Researcher: Here are the two chains, each numbered sequentially from its own first residue, so the nanobody does not follow an antibody scheme.
Target, bacterial plastocyanin, a small copper protein that carries electrons: MRTMAFGPKRLEIAAGTTVTWTNNDPLVHTVTADDGSWDSGAIEPGKRWSHTFTQPGEYAFHCTPHPFMKAVVVVR
Starting nanobody: QVQLQESGGGLVQPGGSLRLSCAASGDGFSLYDVGWYRQAPGHQRELVAVKDSDGRTDYTESVKGRFTISRDNARKMVYLQMNSLKPEDTAVYYCNAKNFEFDGNTISINSYWGQGTQVTVSS

Computed backbone of the complex, before any changes:
């Protein structure tokens, strides 16, 4: 399923889900929690990073070099 | 996915203006974050301006007040109006479109790039 067509960047998952970010861009990206609680560091082109969300809540994140690239993981 | 083609580059004197255009093809253009990047010889490609799918804009500090990004979703166009050009603005300018795709457990960071258009600011 692709979510790019649905506008709002809210991604709903169950508690305990591991989410994997895959960088398909030739530029370096990060996925960085807005509250500072986790940070992938550099995700180089073609690389990936994963994080497991165990607690329900809303976890906003952004890409540090591209702060407009942002979304929210909603953990239920 | 989207394909992008830039136009409008050229040679201009300091203080002059240029307008770059980027024609997009493919589905879903209105849902992408779009932007302009530039790369001068010996330098990394850098963000110049971005306009997200919700209409929010931002600019790198050195171009604020001089450059304006716009988009036309109906015509699938991205524009960069460049005023008060300086020699430091000399670079290849690239149109870009980015999105996230989510399949329930993997988020893909996707990016689509044009071929670039040369802007040269020189007396």
């Amino acid at each position: 399923m692709r979510t790019m067509a649905f506008g709002p960047k809210r991604l709903e998952i169950a508690a305990g889900t591991t989410v994997t970010w895959t960088n398909n861009d030739p530029l370096v990206h990060t996925v960085t929690a807005d509250d500072g609680s986790w940070d992938s560091g550099a995700i180089e082109p073609g690389k990936r990073w994963s994080h497991t969300f165990t607690q329900p809540g809303e976890y906003a994140f952004h890409c540090t070099p591209h702060p407009f690239m942002k979304a929210v993981v909603v953990v239920r | 996915q989207v394909q992008l083609q830039e136009s409008g580059g050229g040679l201009v004197q300091p203080g002059g203006s240029l307008r770059l255009s980027c024609a997009a093809s493919g589905d879903g253009f209105s849902l992408y974050d779009v932007g302009w990047y530039r790369q001068a010889p010996g330098h990394q490609r850098e963000l110049v301006a971005v306009k997200d799918s919700d209409g929010r804009t931002d600019y790198t500090e050195s171009v604020k007040g001089r450059f304006t990004i716009s988009r036309d979703n109906a015509r699938k166009m991205v524009y960069l109006q460049m005023n008060s050009l300086k020699p430091e603005d000399t670079a290849v300018y690239y149109c870009n479109a980015k999105n996230f795709e989510f399949d329930g457990n993997t988020i893909s960071i996707n990016s689509y790039w044009g071929q670039g258009t040369q802007v040269t600011v020189s007396s």
What does the binding site look like?

Modeller: It joins a greasy strand surface (L11, V19, W21) to loops holding D25, P26, L27, H29 and H66 to M69, with K9 and K70 close by. The starting nanobody covers it mostly with CDR3, whose backbone pairs with the target's T20, T22 and N24. All the structures here are computed, and every verdict on binding comes from a predicted interface score, not from an experiment.

Researcher: Step 1 is N105→T + S111→Y, both in CDR3. N105 pairs through its backbone with the target's T20, and S111 hydrogen-bonds to D25. What happens?

Modeller: The pair is inferior by the score, so the parent stays. T105 keeps the backbone bond, while Y111 spreads over the target's D25, H29 and M69. The pose shifts, and the binder's K98 loses its salt bridge with D25. A bulky ring at 111 probably crowds that charge pair.

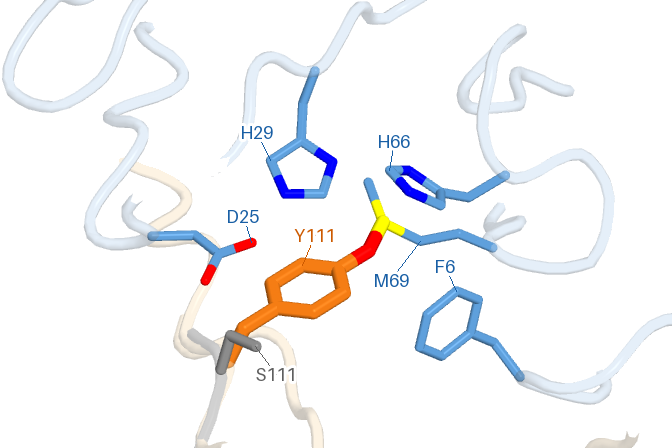
Step 1, S111→Y: the old side chain is gray, the new one orange, and the target's D25, H29 and M69 are blue. In every panel, a dashed line is a polar contact in that particular model; the text goes by what most predictions agree on, which may be fewer bonds.

Researcher: Step 2 takes the same parent and tries T106→D + S111→L. T106 only grazes the target's T20 and T22; S111 still bonds to D25.

Modeller: By the score, this too is inferior, and neither mutation is kept. L111 lies against D25 and H29 but cannot hydrogen-bond through its side chain, and K98 again loses its salt bridge with D25. Y37 gains a hydrogen bond to the target's H66, which evidently doesn't compensate. A likely reason is that a greasy side chain suits the acidic D25 poorly.

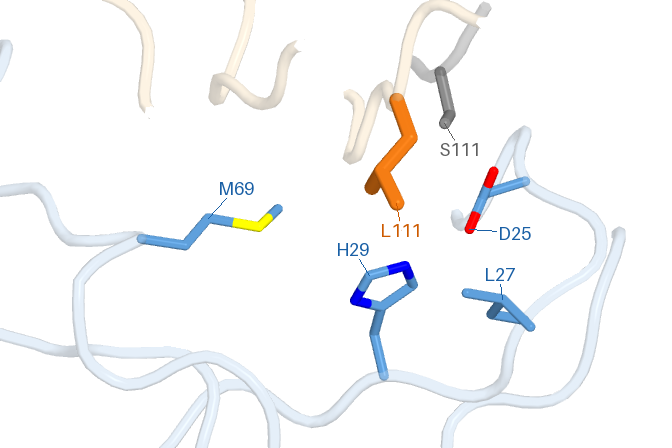
Step 2, S111→L, with the target's D25, L27, H29 and M69.

Researcher: Step 3 is D33→E + I109→G. D33, in CDR1, forms a salt bridge with the target's K9. I109, in CDR3, pairs by backbone with T22 and N24 and rests its side chain on N23 and H29. Does the pair hold up?

Modeller: It is inferior by the score, and the parent is unchanged. The model cannot place this variant reliably, so there are no new contacts to read. Glycine has no side chain to cover N23 and H29, which may contribute, but the longer acid at 33 changes at the same time.

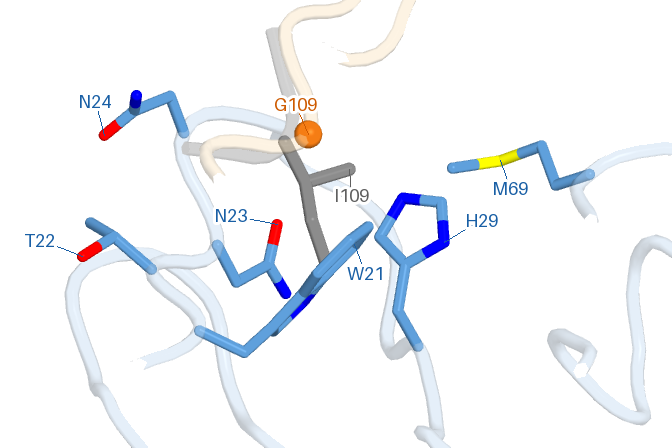
Step 3, I109→G, beside the target's T22, N23, N24 and H29.

Researcher: Step 4 is L31→R + F100→T. L31, in CDR1, touches the target's A5, and F100, in CDR3, covers M69 and K70.

Modeller: The parent survives, since the double mutant is inferior by the score. R31 finds no lasting contact. T100 moves to F6 and G7, with a hydrogen bond to G7's backbone, as the pose shifts and K98 loses H29 and M69. Threonine is probably too small and polar to replace the phenylalanine's greasy cover.

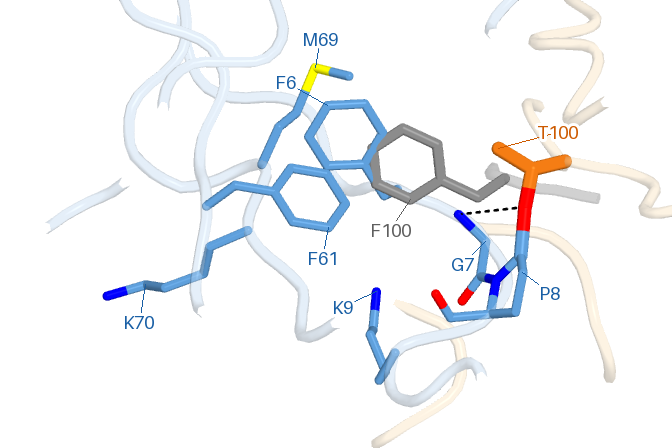
Step 4, F100→T, with the target's F6, G7, M69 and K70.

Researcher: Step 5 is D103→R + I107→L. D103 has no lasting contact. I107 sits in the middle of CDR3, against the target's L11, V19 and W21, with backbone bonds to T20 and T22. Leucine is just as greasy, so how does it do?

Modeller: The result is inferior by the score, and I107 remains in the parent. L107 keeps both backbone bonds but, of the three side-chain neighbors, only W21. R103 ends up near the target's R2, a like charge. Either the poorer fit or the repulsion could be responsible.

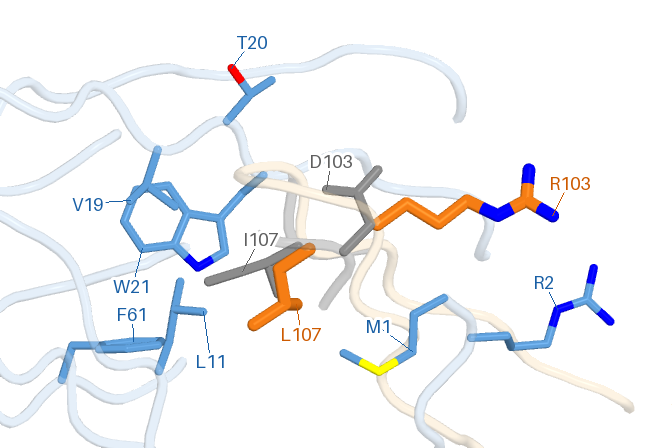
Step 5, I107→L and D103→R, with the target's R2, L11, V19 and W21.

Researcher: Step 6 is E101→N + F102→L, again in CDR3. E101 makes no steady contact, while F102 lies on the target's T3 and L11.

Modeller: This one is level with the parent by the score, so nothing is carried forward. N101 gains a hydrogen bond to T3, and L102 rests on M4 and L11. One greasy side chain replaces another here, which may be why little changes.

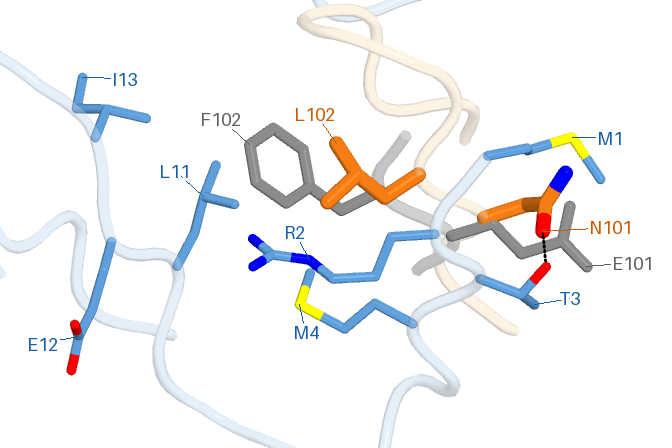
Step 6, F102→L and E101→N, with the target's T3, M4 and L11.

Researcher: Step 7 is E101→D + I109→P. I109 still has its backbone bonds to T22 and N24 and its cover on N23 and H29.

Modeller: The pair is inferior by the score, and the parent stands. No trustworthy pose comes out, so the contacts explain nothing directly. Proline has no backbone N–H to offer, so it probably weakens the pairing with the target's strand.

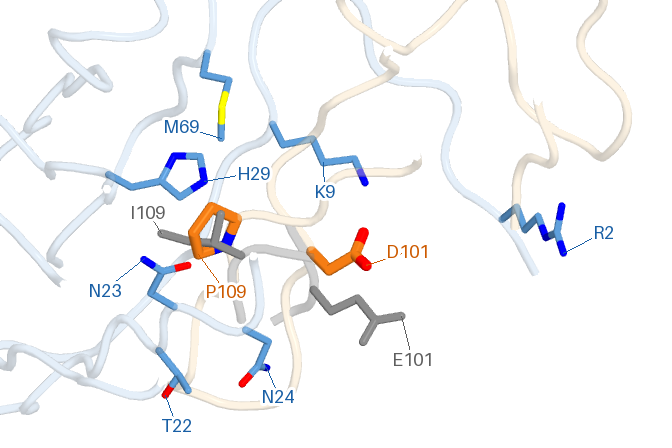
Step 7, I109→P and E101→D, near the target's T22, N23, N24 and H29.

Researcher: Step 8 keeps E101→D but joins it to I107→R, which puts a positive charge where I107 meets the target's L11, V19 and W21.

Modeller: It is far inferior by the score, and the parent is retained. The variant has no reliable pose. A long charged side chain is presumably costly to bury among those greasy residues.

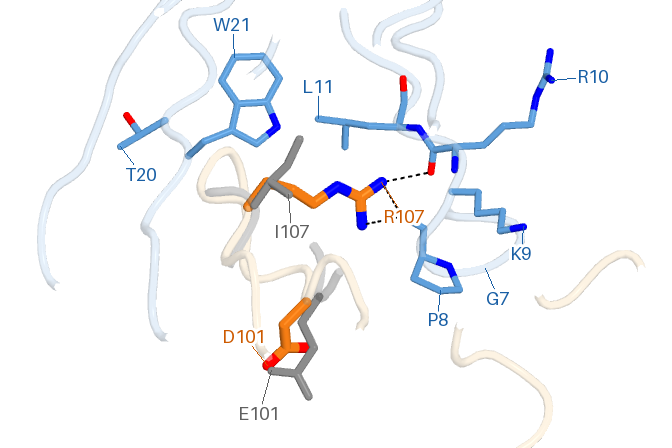
Step 8, I107→R and E101→D, with the target's K9, R10, L11 and W21.

Researcher: Step 9 is R56→S + S111→A. R56, in CDR2, lies on the target's F68 but close to K70, a like charge. S111 bonds to D25.

Modeller: This pair is superior by the score, and both mutations enter the parent. S56 has no lasting contact, and A111 still touches D25 without the hydrogen bond. Relief from the repulsion between R56 and K70 is a plausible cause, though the two changes are not separated.

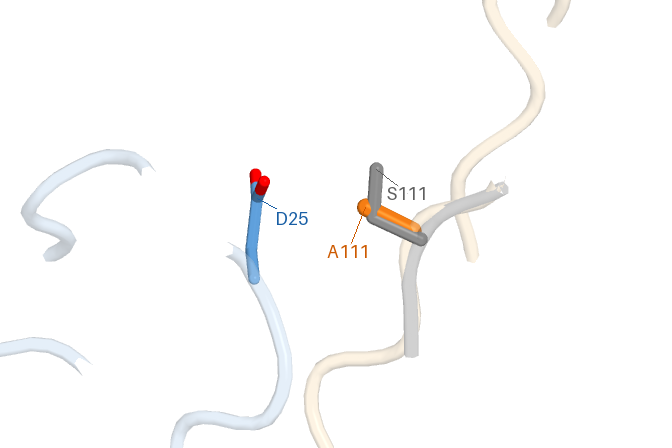
Step 9, S111→A, beside the target's D25.

Researcher: From that new parent, step 10 is S108→T + I109→V. S108 lightly touches the target's T22 and N24; I109 has the contacts described before.

Modeller: The variant is inferior by the score and is dropped. T108 now leans on T22, and V109 keeps its backbone bonds but loses N23 and H29. F100 also gives up F61 and K70. Valine is one carbon shorter than isoleucine, probably too short to fill the same space.

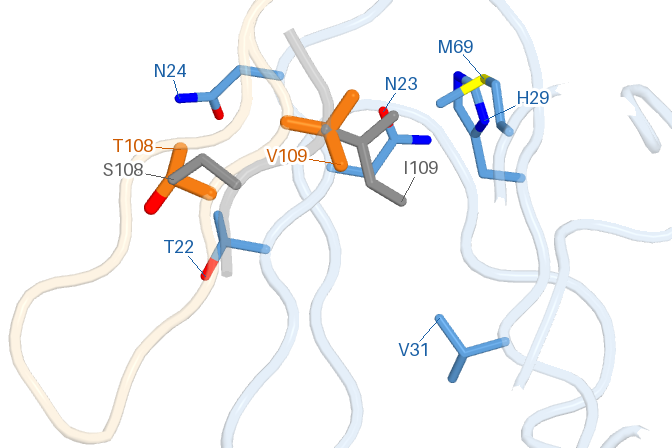
Step 10, I109→V and S108→T, with the target's T22, N23, N24 and H29.

Researcher: Step 11 is D52→S + F100→L. D52, in CDR2, has no steady contact. F100 covers the target's F61, M69, K70 and A71.

Modeller: Superior by the score, so S52 and L100 join the parent. S52 now touches F68, while L100 covers K9, M69 and K70. Leucine keeps this spot greasy, and serine removes a charge beside F68; which matters more cannot be told.

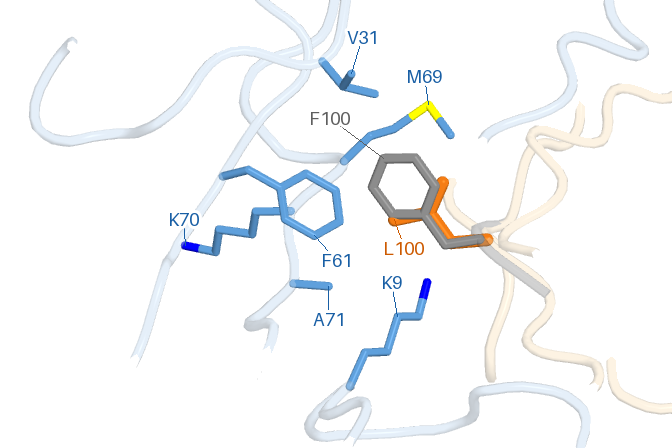
Step 11, F100→L, with the target's K9, F61, M69 and K70.

Researcher: Step 12 is D33→N + N105→D. In this parent D33 only brushes the target's F68 and M69. N105 lies on T17 and pairs by backbone with T20.

Modeller: The pair is far superior by the score, and the parent takes both. N33's side chain now hydrogen-bonds to F68's backbone, while D105 keeps exactly the contacts N105 had. L47 and V50 also reach P67. The new bond from a neutral side chain may help, but the contacts don't show what D105 adds.

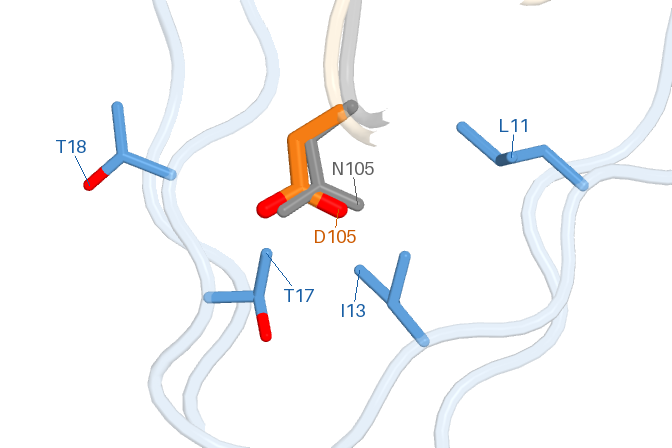
Step 12, N105→D, with the target's T17 and nearby L11, I13 and T18.

Researcher: Step 13 is S52→E + L100→P. S52 touches the target's F68, and L100 now covers F61, M69 and K70.

Modeller: That is far inferior by the score, and the parent holds. The model gives no dependable placement. Proline is smaller and more rigid than leucine, and glutamate brings a charge to F68; either could hurt.

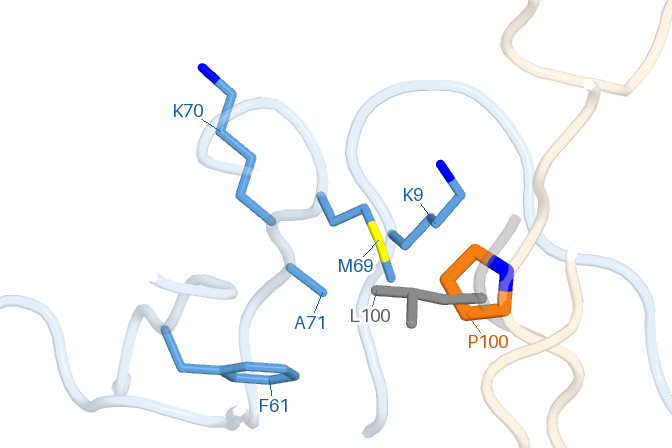
Step 13, L100→P, with the target's F61, M69 and K70.

Researcher: Step 14 is K98→R + F102→E. K98 has its salt bridge with the target's D25 and also touches H66 and M69. F102 covers K9, R10, L11 and A71.

Modeller: The double mutant is far inferior by the score, so K98 and F102 stay. R98 keeps the salt bridge and reaches F6, H29 and M69. E102 retains only L11, plus a backbone bond with R2. The bonds from N33 to F68 and from Y37 to H66 disappear. A charged side chain probably makes a poor cover for L11.

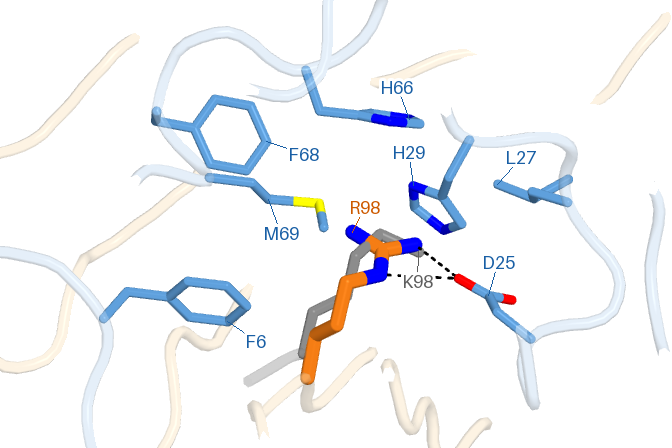
Step 14, K98→R, with the target's F6, D25, H29 and M69.

Researcher: Step 15 is L31→Q + A111→N. L31 no longer has a lasting contact, and A111 touches the target's D25.

Modeller: By the score it is far inferior, and the parent is untouched. With no reliable pose, the contacts cannot explain the size of the drop. The larger, polar N111 may fit less well than alanine, but Q31 is not ruled out.

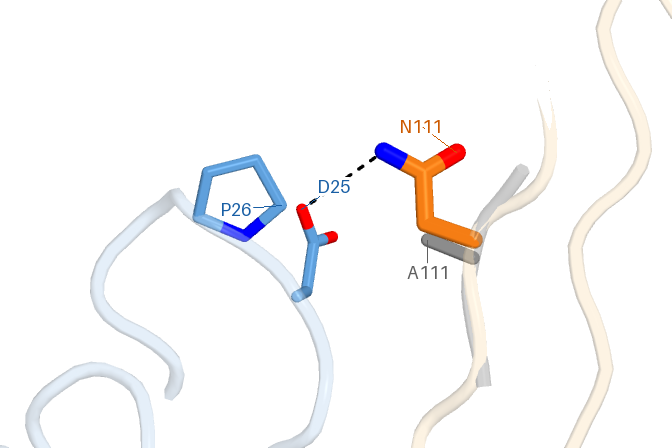
Step 15, A111→N, with the target's D25 and P26.

Researcher: Step 16 is V50→Y + A111→H. V50, in CDR2, lies on the target's P67 and F68; A111 touches D25.

Modeller: Here H111 gains hydrogen bonds to D25 and to N24's backbone, yet the variant is far inferior by the score and is set aside. Y50 keeps F68 but loses P67. L47 also leaves P67, Y37 loses its bond to H66, and K98 leaves H66. Two larger side chains probably disturb the surrounding fit.

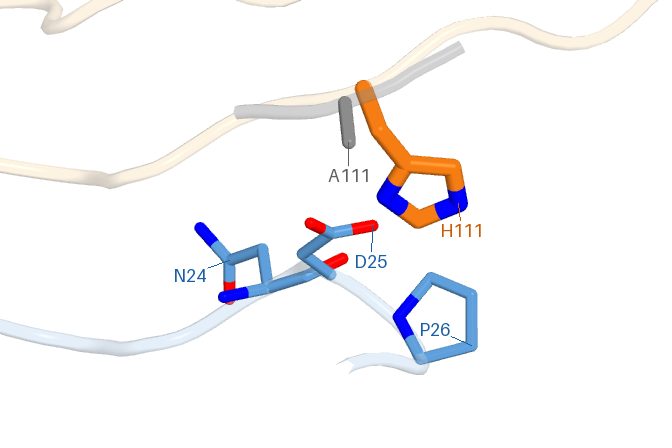
Step 16, A111→H, with the target's N24, D25 and P26.

Researcher: Step 17 is L100→N + I107→E. L100 covers the target's F61, M69 and K70. I107 covers L11, V19, W21 and F61, with its backbone bonds to T20 and T22.

Modeller: Far inferior by the score; the parent remains. There is no pose to trust. Both mutations put polar groups against greasy residues, which likely costs more than it returns.

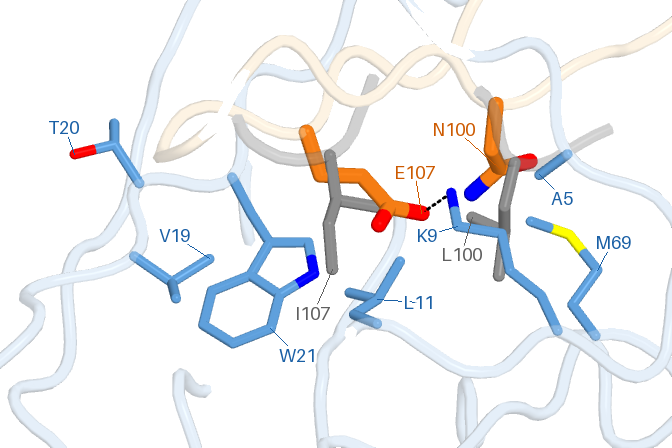
Step 17, I107→E and L100→N, with the target's L11, V19, W21 and M69.

Researcher: Step 18 is S56→A + I109→P. S56 now touches the target's F68, and I109 keeps its usual bonds and cover.

Modeller: The variant is far inferior by the score, and the parent is kept. It too lacks a reliable pose. P109 also came out behind beside a different partner in step 7, which fits a lost backbone bond, though A56 could contribute.

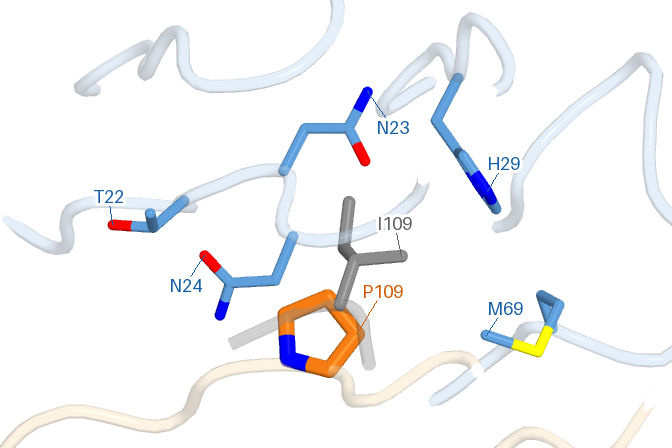
Step 18, I109→P, the variant laid onto the earlier design's pose, with the target's T22, N23, N24 and H29.

Researcher: Step 19 is F102→M + T106→N. F102 covers the target's K9, R10, L11 and A71, and T106 grazes T20 and T22.

Modeller: It is inferior by the score, so the parent does not change. M102 keeps R10 and L11 but loses K9 and A71, and N106 grazes only T20. The thinner cover from a flexible chain without a ring is a possible reason.

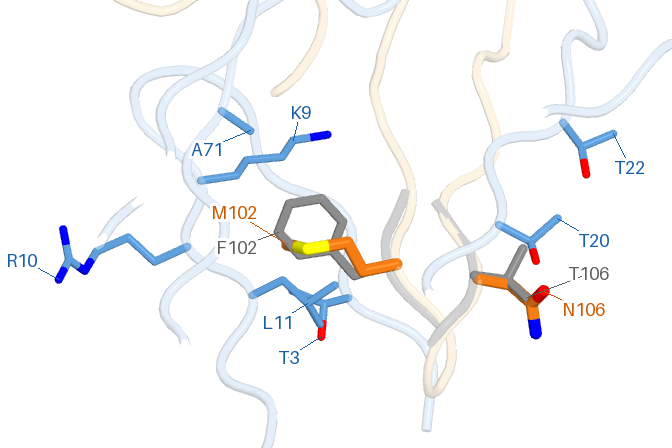
Step 19, F102→M and T106→N, with the target's K9, R10, L11 and A71.

Researcher: Which design is best overall?

Modeller: The parent from step 12, carrying D33→N, D52→S, R56→S, F100→L, N105→D and S111→A. It is far superior to the starting nanobody by the score, with a confidently predicted interface, though whether it really binds is unknown.
Final nanobody: QVQLQESGGGLVQPGGSLRLSCAASGDGFSLYNVGWYRQAPGHQRELVAVKSSDGSTDYTESVKGRFTISRDNARKMVYLQMNSLKPEDTAVYYCNAKNLEFDGDTISINAYWGQGTQVTVSS

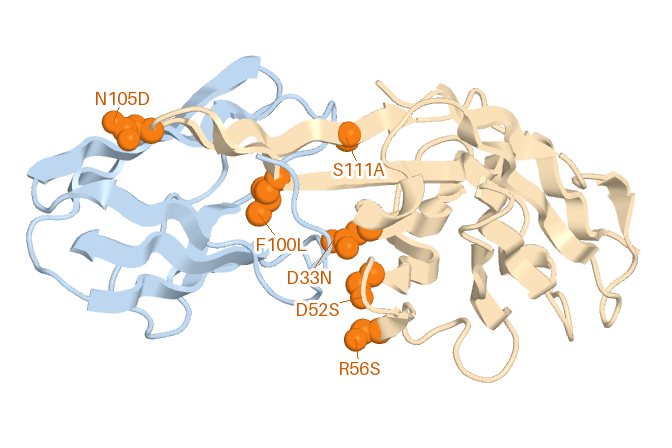
The whole final complex, with the target pale blue, the binder pale orange, and the side chains that differ from the start shown as orange spheres.

Researcher: So what does this target want from a binder?

Modeller: The predictions favor a greasy CDR3 core. Position 107 meets L11, V19, W21 and F61, and isoleucine is preferred there: leucine, arginine and glutamate all belong to inferior pairs. Position 109 also favors isoleucine, for its cover on N23 and H29 and its backbone pairing with T22 and N24; valine, glycine and proline all lose ground. Position 100 wants a sizeable greasy side chain over M69 and K70, with leucine or phenylalanine ahead of threonine, asparagine or proline. Position 102 favors phenylalanine over L11, though leucine came level in an earlier parent.

Around that core, K98 pairs with the target's D25, and position 111 beside it seems to favor something small: alanine is in the best design, while pairs with tyrosine, leucine, asparagine or histidine fall behind. In CDR2, V50 suits P67 and F68, and small serines at 52 and 56 accompany gains. N33 offers F68's backbone a hydrogen bond. D105 arrives with the same gain, for reasons the contacts don't show.

What to avoid is charge against the greasy strands, positive charge near K70 or R2, and bulk beside D25. Because every step pairs two mutations, each of these preferences is a lead, not an isolated effect.